Tuning a nanobody against a Reichenbachiella DUF1697 protein

The target is a DUF1697 domain-containing protein from Reichenbachiella, possibly just one domain of it: MKKYVALLRGINVSGQKKIKMAELKAALEAAGLQAVQTYIQSGNVVFESEQSAAACSTCIEQVIREQWAYEVPTLVVEQERLPGIISDNPYVERGEETRKLYFCFLYEQPSSDRIQVLADADLKGDEYVLRGDVLYLCYHQGAGKTKMDNKFVESKLQVSATSRNWNTTCKLSEM

The starting nanobody, numbered sequentially rather than by an antibody scheme: DVQLQASGGGSVQAGGSLRLSCVASQNISRFDELGWYRQVPGSQRERVALIYLKLIFYAGSVEGRFTISRDNAKNSIYLQMNNLKPEDSAVYYCRAAGDDEYWGQGTQVTVSS

Computed backbone of the complex, before any changes:
């Protein structure tokens, strides 16, 4: 039995893909996920399963498709990865305000050519560091004004991605 | 409203140690973020150490020399500072934050070369 975190991409945003977290929890439990906990409206789920991360991702996406008719890309990672990911954040060590810090979780490793495309982009003073499959983001202008949103990252790197802020990532690591 | 009272500063020779204390008027377990900051006149306040929930972080310049800790029973946050260097001289401020943020009044640390 492994403990996982599922990050749903793009639900409950600007009145689109509306999912009530209590209904999501019940649907996931009915599909066999154990000890399901949700956190805030952005689609964060902590749960236990004997299945692989990939199988859990497929299961969650299928449940959402069947019950809400939405296509919601879902990343599943082992919860035990999060403390190391958080501790590796170079911007928290530099003393940046935690409200400026985001983690962009990549669904797969981008190619070196695509990494260079992102490195050459004008980010208007916002910063990032790529370590493995996690892009550490520092939004000096604030998340609402950044050019470097999830779609921008995905278009430059040509991989799917889901972002969460510092507080959410820390909370998920301890649930 | 929360009051933070910082103490423990003073003068010390390079290589020495000091322990800073910050006592809160309310239960510090209610805050997600506890930290120590320092400021040299004419510069921006910089974060030295942070407890975020159960995670601890340090500025690179102090890692391995400074240790942040907390004692919830005493509503206190501490900073143990070892192997002090002249560049550690500053006013040190404790901070507690959640929905709101609160700062201590500061305590002066002076390290002689």
């Amino acid at each position: 039995m492994k403990k996982y975190v599922a990050l749903l991409r793009g639900i409950n945003v600007s009145g689109q893909k509306k999912i009530k977290m209590a209904e999501l929890k019940a649907a996931l439990e009915a599909a066999g996920l154990q000890a399901v906990q949700t956190y805030i409206q952005s689609g964060n789920v902590v749960f236990e399963s004997e299945q692989s991360a990939a199988a859990c991702s497929t299961c969650i996406e299928q449940v959402i498709r069947e019950q809400w008719a939405y296509e919601v890309p879902t990343l599943v990672v082992e919860q035990e990865r999060l403390p190391g990911i958080i501790s590796d954040n170079p911007y928290v060590e530099r003393g940046e305000e935690t409200r400026k810090l985001y983690f962009c979780f990549l669904y797969e490793q981008p190619s070196s050519d695509r990494i260079q495309v992102l490195a050459d982009a004008d980010l208007k003073g916002d910063e990032y560091v790529l370590r493995g499959d996690v892009l550490y983001l520092c939004y000096h202008q604030g998340a609402g004004k950044t050019k470097m949103d999830n779609k921008f990252v995905e278009s430059k790197l040509q991989v799917s991605a889901t972002s969460r802020n510092w507080n959410t990532t820390c909370k998920l690591s301890e649930m | 409203d929360v009051q933070l009272q910082a103490s423990g500063g003073g003068s010390v020779q390079a290589g020495g140690s000091l322990r800073l204390s910050c006592v809160a008027s309310q239960n510090i377990s209610r805050f997600d973020e506890l930290g120590w900051y320092r400021q040299v006149p004419g510069s921006q306040r910089e974060r030295v150490a942070l407890i975020y929930l159960k995670l601890i972080f340090y500025a690179g310049s102090v890692e391995g020399r400074f240790t942040i800790s907390r004692d919830n029973a005493k509503n206190s946050i501490y900073l143990q500072m070892n192997n002090l260097k002249p560049e550690d001289s500053a006013v040190y401020y404790c901070r507690a934050a959640g929905d709101d943020e609160y700062w201590g009044q500061g305590t002066q640390v002076t390290v002689s070369s």

Every structure and every verdict on binding here comes from computation, and none from measurement.

What does E101D, in the nanobody's CDR3, do to the starting design?

Prediction: Affinity increases. Neither the glutamate nor the shorter aspartate holds a steady contact with the target, so the effect is probably indirect. The binder's R95 gains a salt bridge to the target's E97, which may outweigh the binder's E33 now lying near that same negative charge. This variant becomes the parent, the best design so far and the base for further mutations.

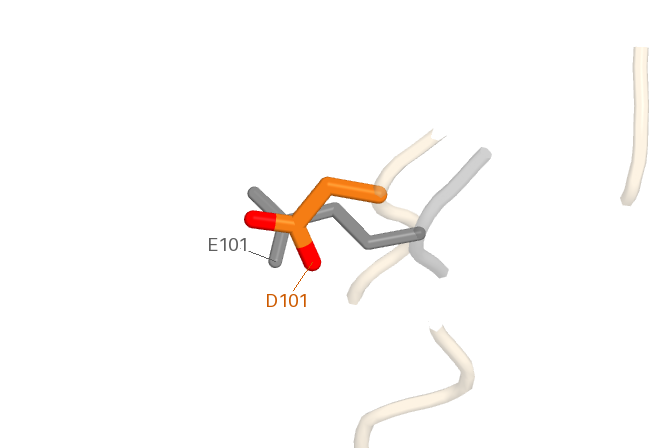
E101D, with no target residue near enough to draw; close-ups show old side chains in gray, new ones in orange and target residues in blue. Only one of the repeated predictions is pictured each time, with dashes for its possible hydrogen bonds; some don't hold up in repeat predictions, and the text doesn't count them.

How does the parent take F57M+Y58N, both in CDR2?

Prediction: Binding is far weaker, and the variant cannot be placed reliably on the target. In the parent, F57 rests against the target's I86, S87, V92 and W166, while Y58 only grazes its E93. Trading a rigid ring for flexible methionine at that largely hydrophobic patch is the likelier cause, though the pair does not separate the two mutations.

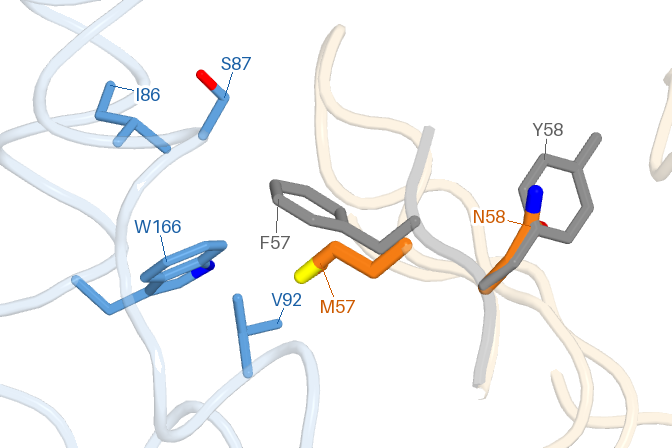
F57M+Y58N overlaid on the parent's pose, with target I86, S87, V92 and W166.

What happens with Y52K, also in CDR2?

Prediction: Affinity decreases sharply, leaving no dependable pose. Y52 lies against the target's T98, W166, N167 and C170 and hydrogen-bonds to N167. Lysine probably cannot replace the ring's broad face, and it brings a charge to an uncharged patch.

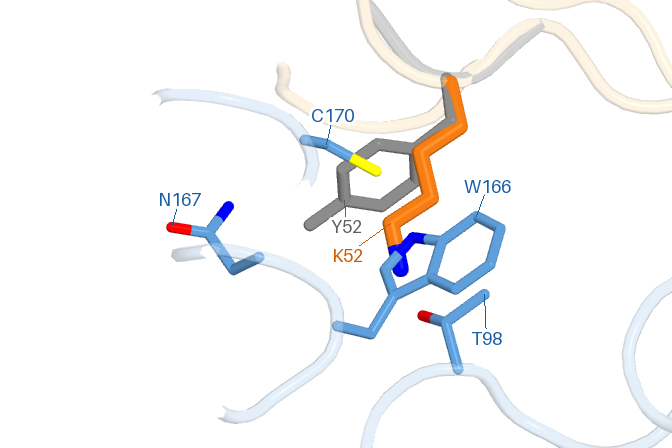
Y52K overlaid on the parent's pose, with target T98, W166, N167 and C170.

And F57T on its own?

Prediction: The effect is strongly negative, and the binding position becomes uncertain. Threonine is small and partly polar, so it probably leaves bare much of the target surface that phenylalanine covers, from I86 to W166.

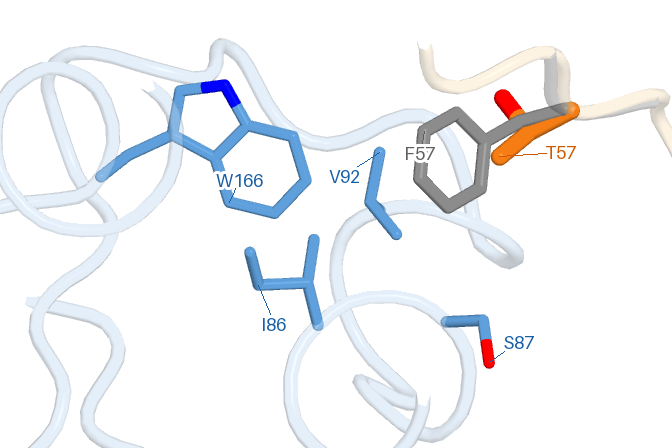
F57T overlaid on the parent's pose, with target I86, S87, V92 and W166.

What comes of L55F in CDR2?

Prediction: Binding is stronger. Leucine touches only the target's I86, whereas phenylalanine also reaches P83 and C170. The larger ring seems to bridge nonpolar side chains from two helical stretches of the target. L55F joins E101D in the parent.

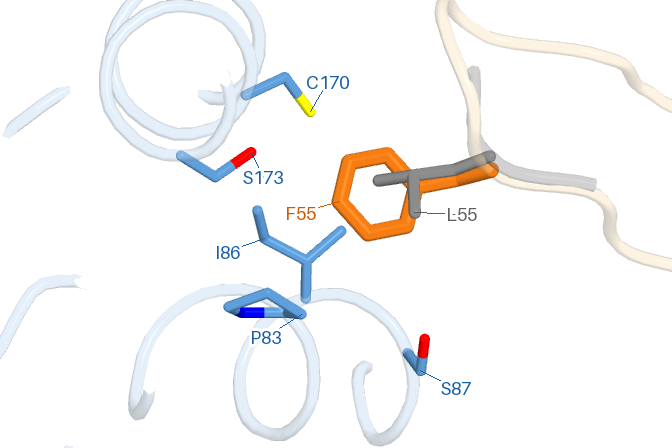
L55F beside target P83, I86, S87, C170 and S173.

How does R95I, in CDR3, fare?

Prediction: This mutation is harmful. Arginine's salt bridge with E97, in a target loop, disappears, and isoleucine finds no lasting contact. The binder's E33 also stops crowding E97 with a like charge, but that relief apparently does not repay the lost ion pair. The parent keeps R95.

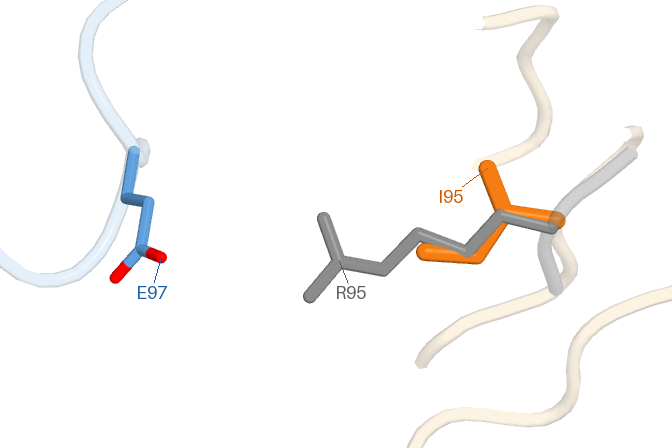
R95I beside target E97.

What about F57L?

Prediction: Affinity falls steeply, and no convincing pose emerges. Leucine is hydrophobic too, but it is smaller and branched. The target's patch of I86, S87, V92 and W166 appears to need phenylalanine's size and flat shape as well as its nonpolar character.

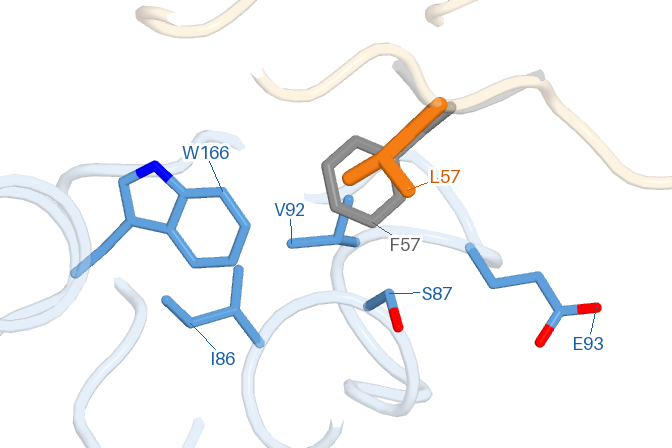
F57L beside target I86, S87, V92, E93 and W166.

What is the effect of L50S+Y52H in CDR2?

Prediction: It is strongly negative, with the complex poorly defined. L50 only brushes the target's V92 and T98, so suspicion falls mainly on position 52, where the smaller, more polar histidine may not reproduce tyrosine's packing or its hydrogen bond to the target's N167. Serine could contribute too.

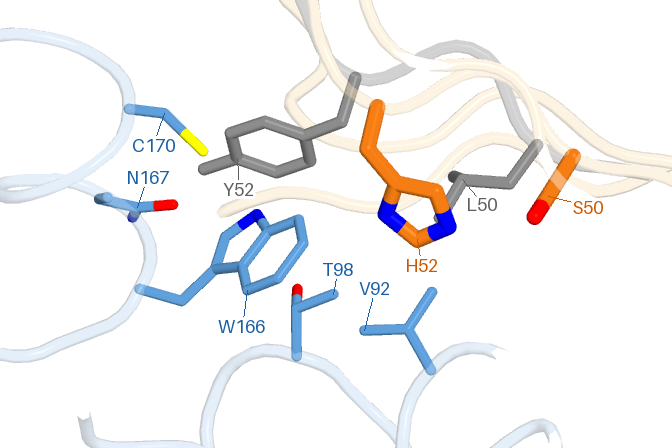
L50S+Y52H beside target V92, T98, W166, N167 and C170.

How does Y52Q+F55I compare with the parent?

Prediction: Binding is much weaker, and the model cannot settle on a placement. Two rings go at once: one facing the target's T98, W166, N167 and C170, the other its P83, I86 and C170. Glutamine can hydrogen-bond and isoleucine is nonpolar, but neither offers an aromatic face. Either loss, or both, could be responsible.

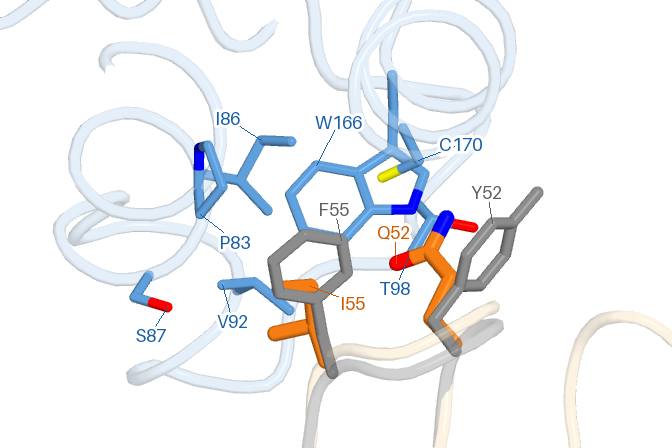
Y52Q+F55I overlaid on the parent's pose, with target P83, I86, S87, V92, T98, W166 and C170.

What follows from E33S+L53Y, in CDR1 and CDR2 respectively?

Prediction: The pair is expected to reduce affinity greatly. Serine gives up E33's hydrogen bond to the target's T98. Tyrosine keeps L53's contacts with the target's C170 and E174 and adds a hydrogen bond to N167, but lets go of K171. Meanwhile the binder's D32 loses both its hydrogen bond to N167 and its salt bridge to K171. The bulkier ring may displace D32, although neither mutation is tested alone.

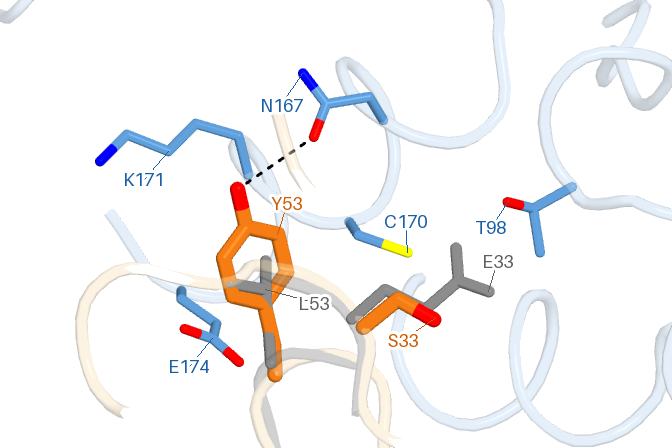
E33S+L53Y beside target T98, N167, C170, K171 and E174.

What does F57Y do?

Prediction: It is very harmful, and the variant has no trustworthy pose. The only addition is a hydroxyl at the ring's tip. Among the target's I86, S87, V92 and W166, that group may lack room or a hydrogen-bonding partner. With smaller residues also faring badly, the fit here looks exacting.

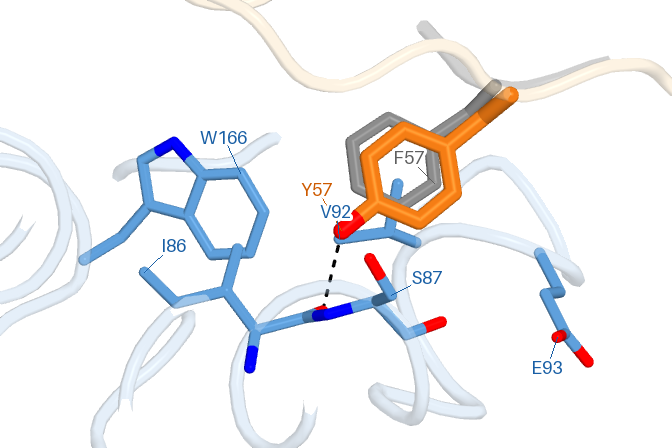
F57Y beside target I86, S87, V92, E93 and W166.

Where does K54R, in CDR2, leave the design?

Prediction: Affinity is about unchanged. Both residues lie against the target's E174 and hydrogen-bond to it through the backbone. Arginine adds a salt bridge to E174 without a clear benefit, perhaps because water competes for both charges. The parent retains lysine.

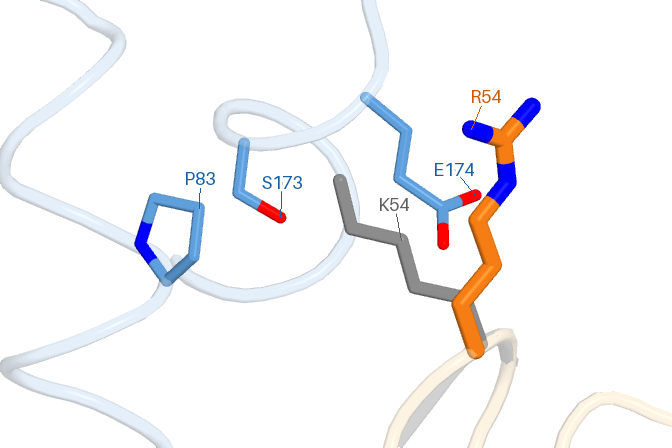
K54R beside target P83, S173 and E174.

How about E33Q+L53H?

Prediction: Affinity decreases by a wide margin. Glutamine preserves the hydrogen bond to the target's T98 and removes the like charge near E97. Histidine hydrogen-bonds to the target's E174 but loses leucine's packing on C170 and K171. The binder's D32 again loses its bonds to N167 and K171, and its Y52 slips off T98. Leucine may help seat these neighbors, though position 33 has changed both times as well.

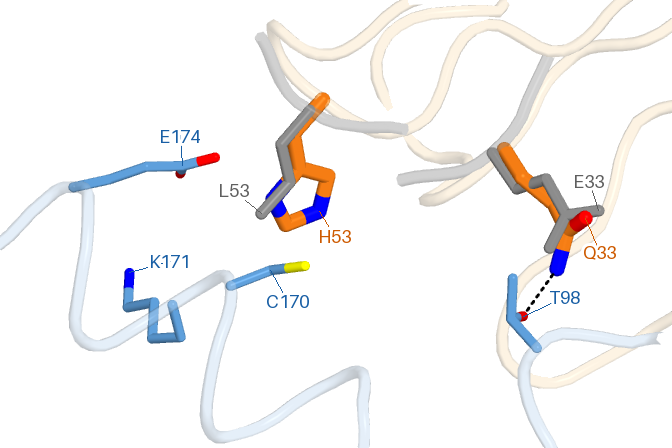
E33Q+L53H beside target T98, C170, K171 and E174.

What does Y58L bring?

Prediction: The mutation is harmless, but offers no gain. Tyrosine and leucine alike only skim the target's E93, so this ring seems to add little to the interface. The parent stays as it is.

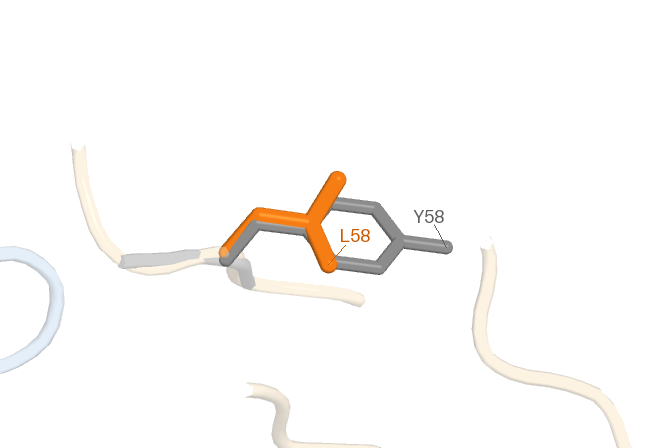
Y58L, with no target residue near enough to draw.

What happens with F55E+Y58K?

Prediction: Binding is far weaker, with no credible pose. Glutamate puts a charge where phenylalanine meets the target's nonpolar P83, I86 and C170, and burying a charge is costly. That is the more plausible cause, since position 58 is peripheral, although its tolerance of leucine need not extend to lysine.

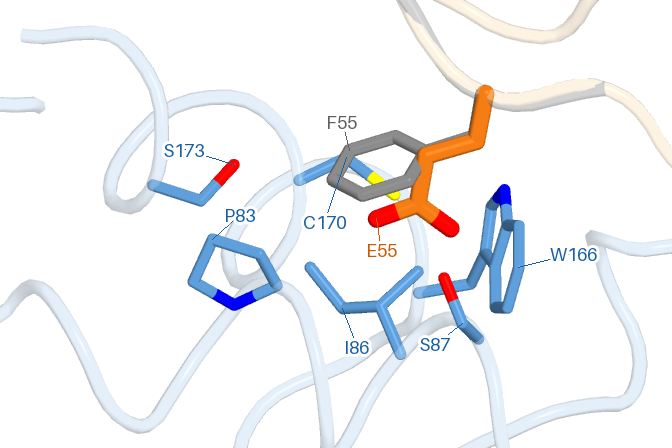
F55E overlaid on the parent's pose, with target P83, I86, S87, W166, C170 and S173.

And K54Y?

Prediction: The effect is severely negative, and the binder's placement is unresolved. The parent's contacts do not fully explain this, since tyrosine could in principle make the same backbone hydrogen bond. A rigid ring may fit poorly beside the target's E174, where flexible, positive lysine and arginine are both accepted.

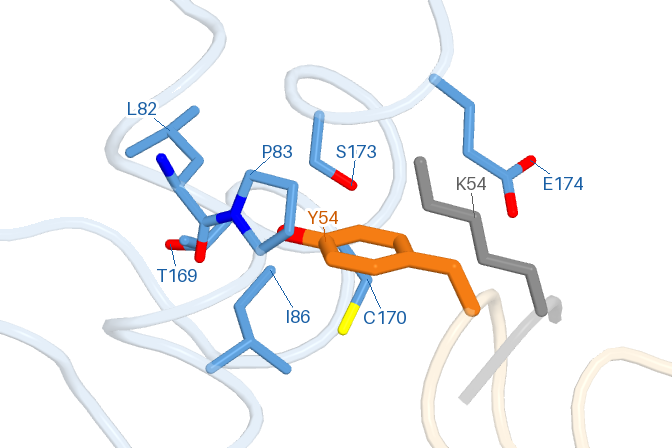
K54Y overlaid on the parent's pose, with target L82, P83, I86, T169, C170, S173 and E174.

How does the parent respond to L50M+F55Y?

Prediction: The combination is expected to enhance affinity. Methionine settles against the target's T98, which leucine hardly reaches. Tyrosine keeps the ring's contacts with the target's P83, I86 and C170 and adds a hydrogen bond to S173. The binder's E33 loses its hydrogen bond to T98, apparently an affordable price. Either mutation could supply the gain, and both pass into the parent.

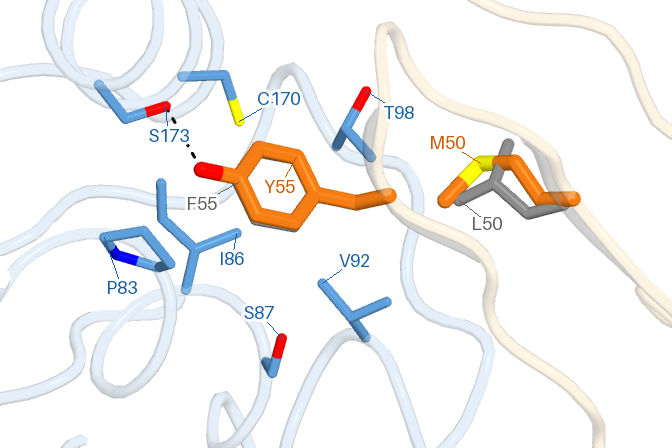
L50M+F55Y beside target P83, I86, S87, V92, T98, C170 and S173.

What does Y55W do?

Prediction: Affinity decreases. Tryptophan still covers the target's P83, I86 and C170 and spreads onto S173 and E174, but the hydrogen bond to S173 is gone. Wider coverage seemingly does not make up for that bond, or the larger ring fits less comfortably. Tyrosine stays.

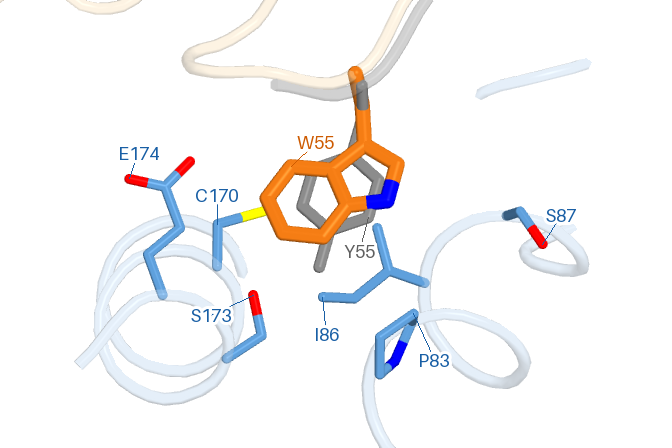
Y55W beside target P83, I86, S87, C170, S173 and E174.

The best design overall carries L50M+L55Y+E101D. Its modelled interface is confident, and its predicted binding is far stronger than that of the starting nanobody.

Its sequence: DVQLQASGGGSVQAGGSLRLSCVASQNISRFDELGWYRQVPGSQRERVAMIYLKYIFYAGSVEGRFTISRDNAKNSIYLQMNNLKPEDSAVYYCRAAGDDDYWGQGTQVTVSS

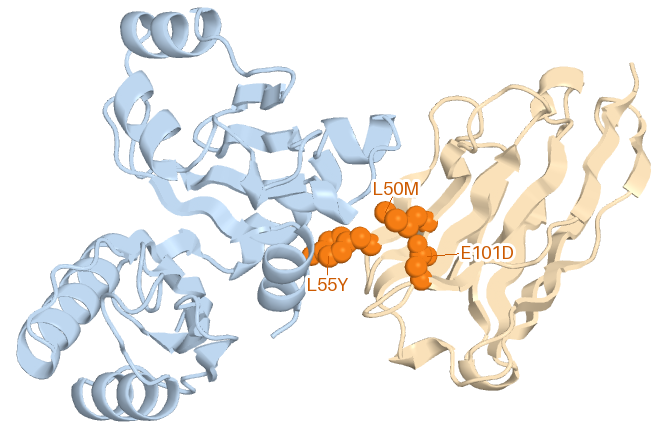
The whole final complex, with the target in pale blue, the binder in pale orange and side chains that differ from the start as orange spheres.

For this target, the predictions favor a CDR2 that lays three aromatic rings on a mostly helical surface. The binder's position 57 prefers phenylalanine, against the target's I86, S87, V92 and W166. Position 52 prefers tyrosine, which covers the target's T98, W166 and C170 and hydrogen-bonds to N167. Position 55 suits phenylalanine or tyrosine over the target's P83, I86 and C170, with tyrosine also bonding to S173. Around these rings, the favored design has methionine at 50, leucine at 53 and a long, positive side chain at 54, while position 58 accepts tyrosine or leucine.

Polar contacts complete the modelled interface. The binder's D32 pairs with the target's K171 and N167, and its R95 with the target's E97, a bridge that appears once aspartate occupies position 101. The framework residue R47, never varied here, hydrogen-bonds to the backbone of the target's V92 and E96.

The predictions argue against smaller side chains or an added hydroxyl at binder position 57, replacing the tyrosine at 52, a tyrosine at 54, tryptophan at 55 and removing the charge at 95. On the weaker evidence of paired mutations, they also discourage a charge at 55, and rings at 53 or other changes that cost D32 its partners.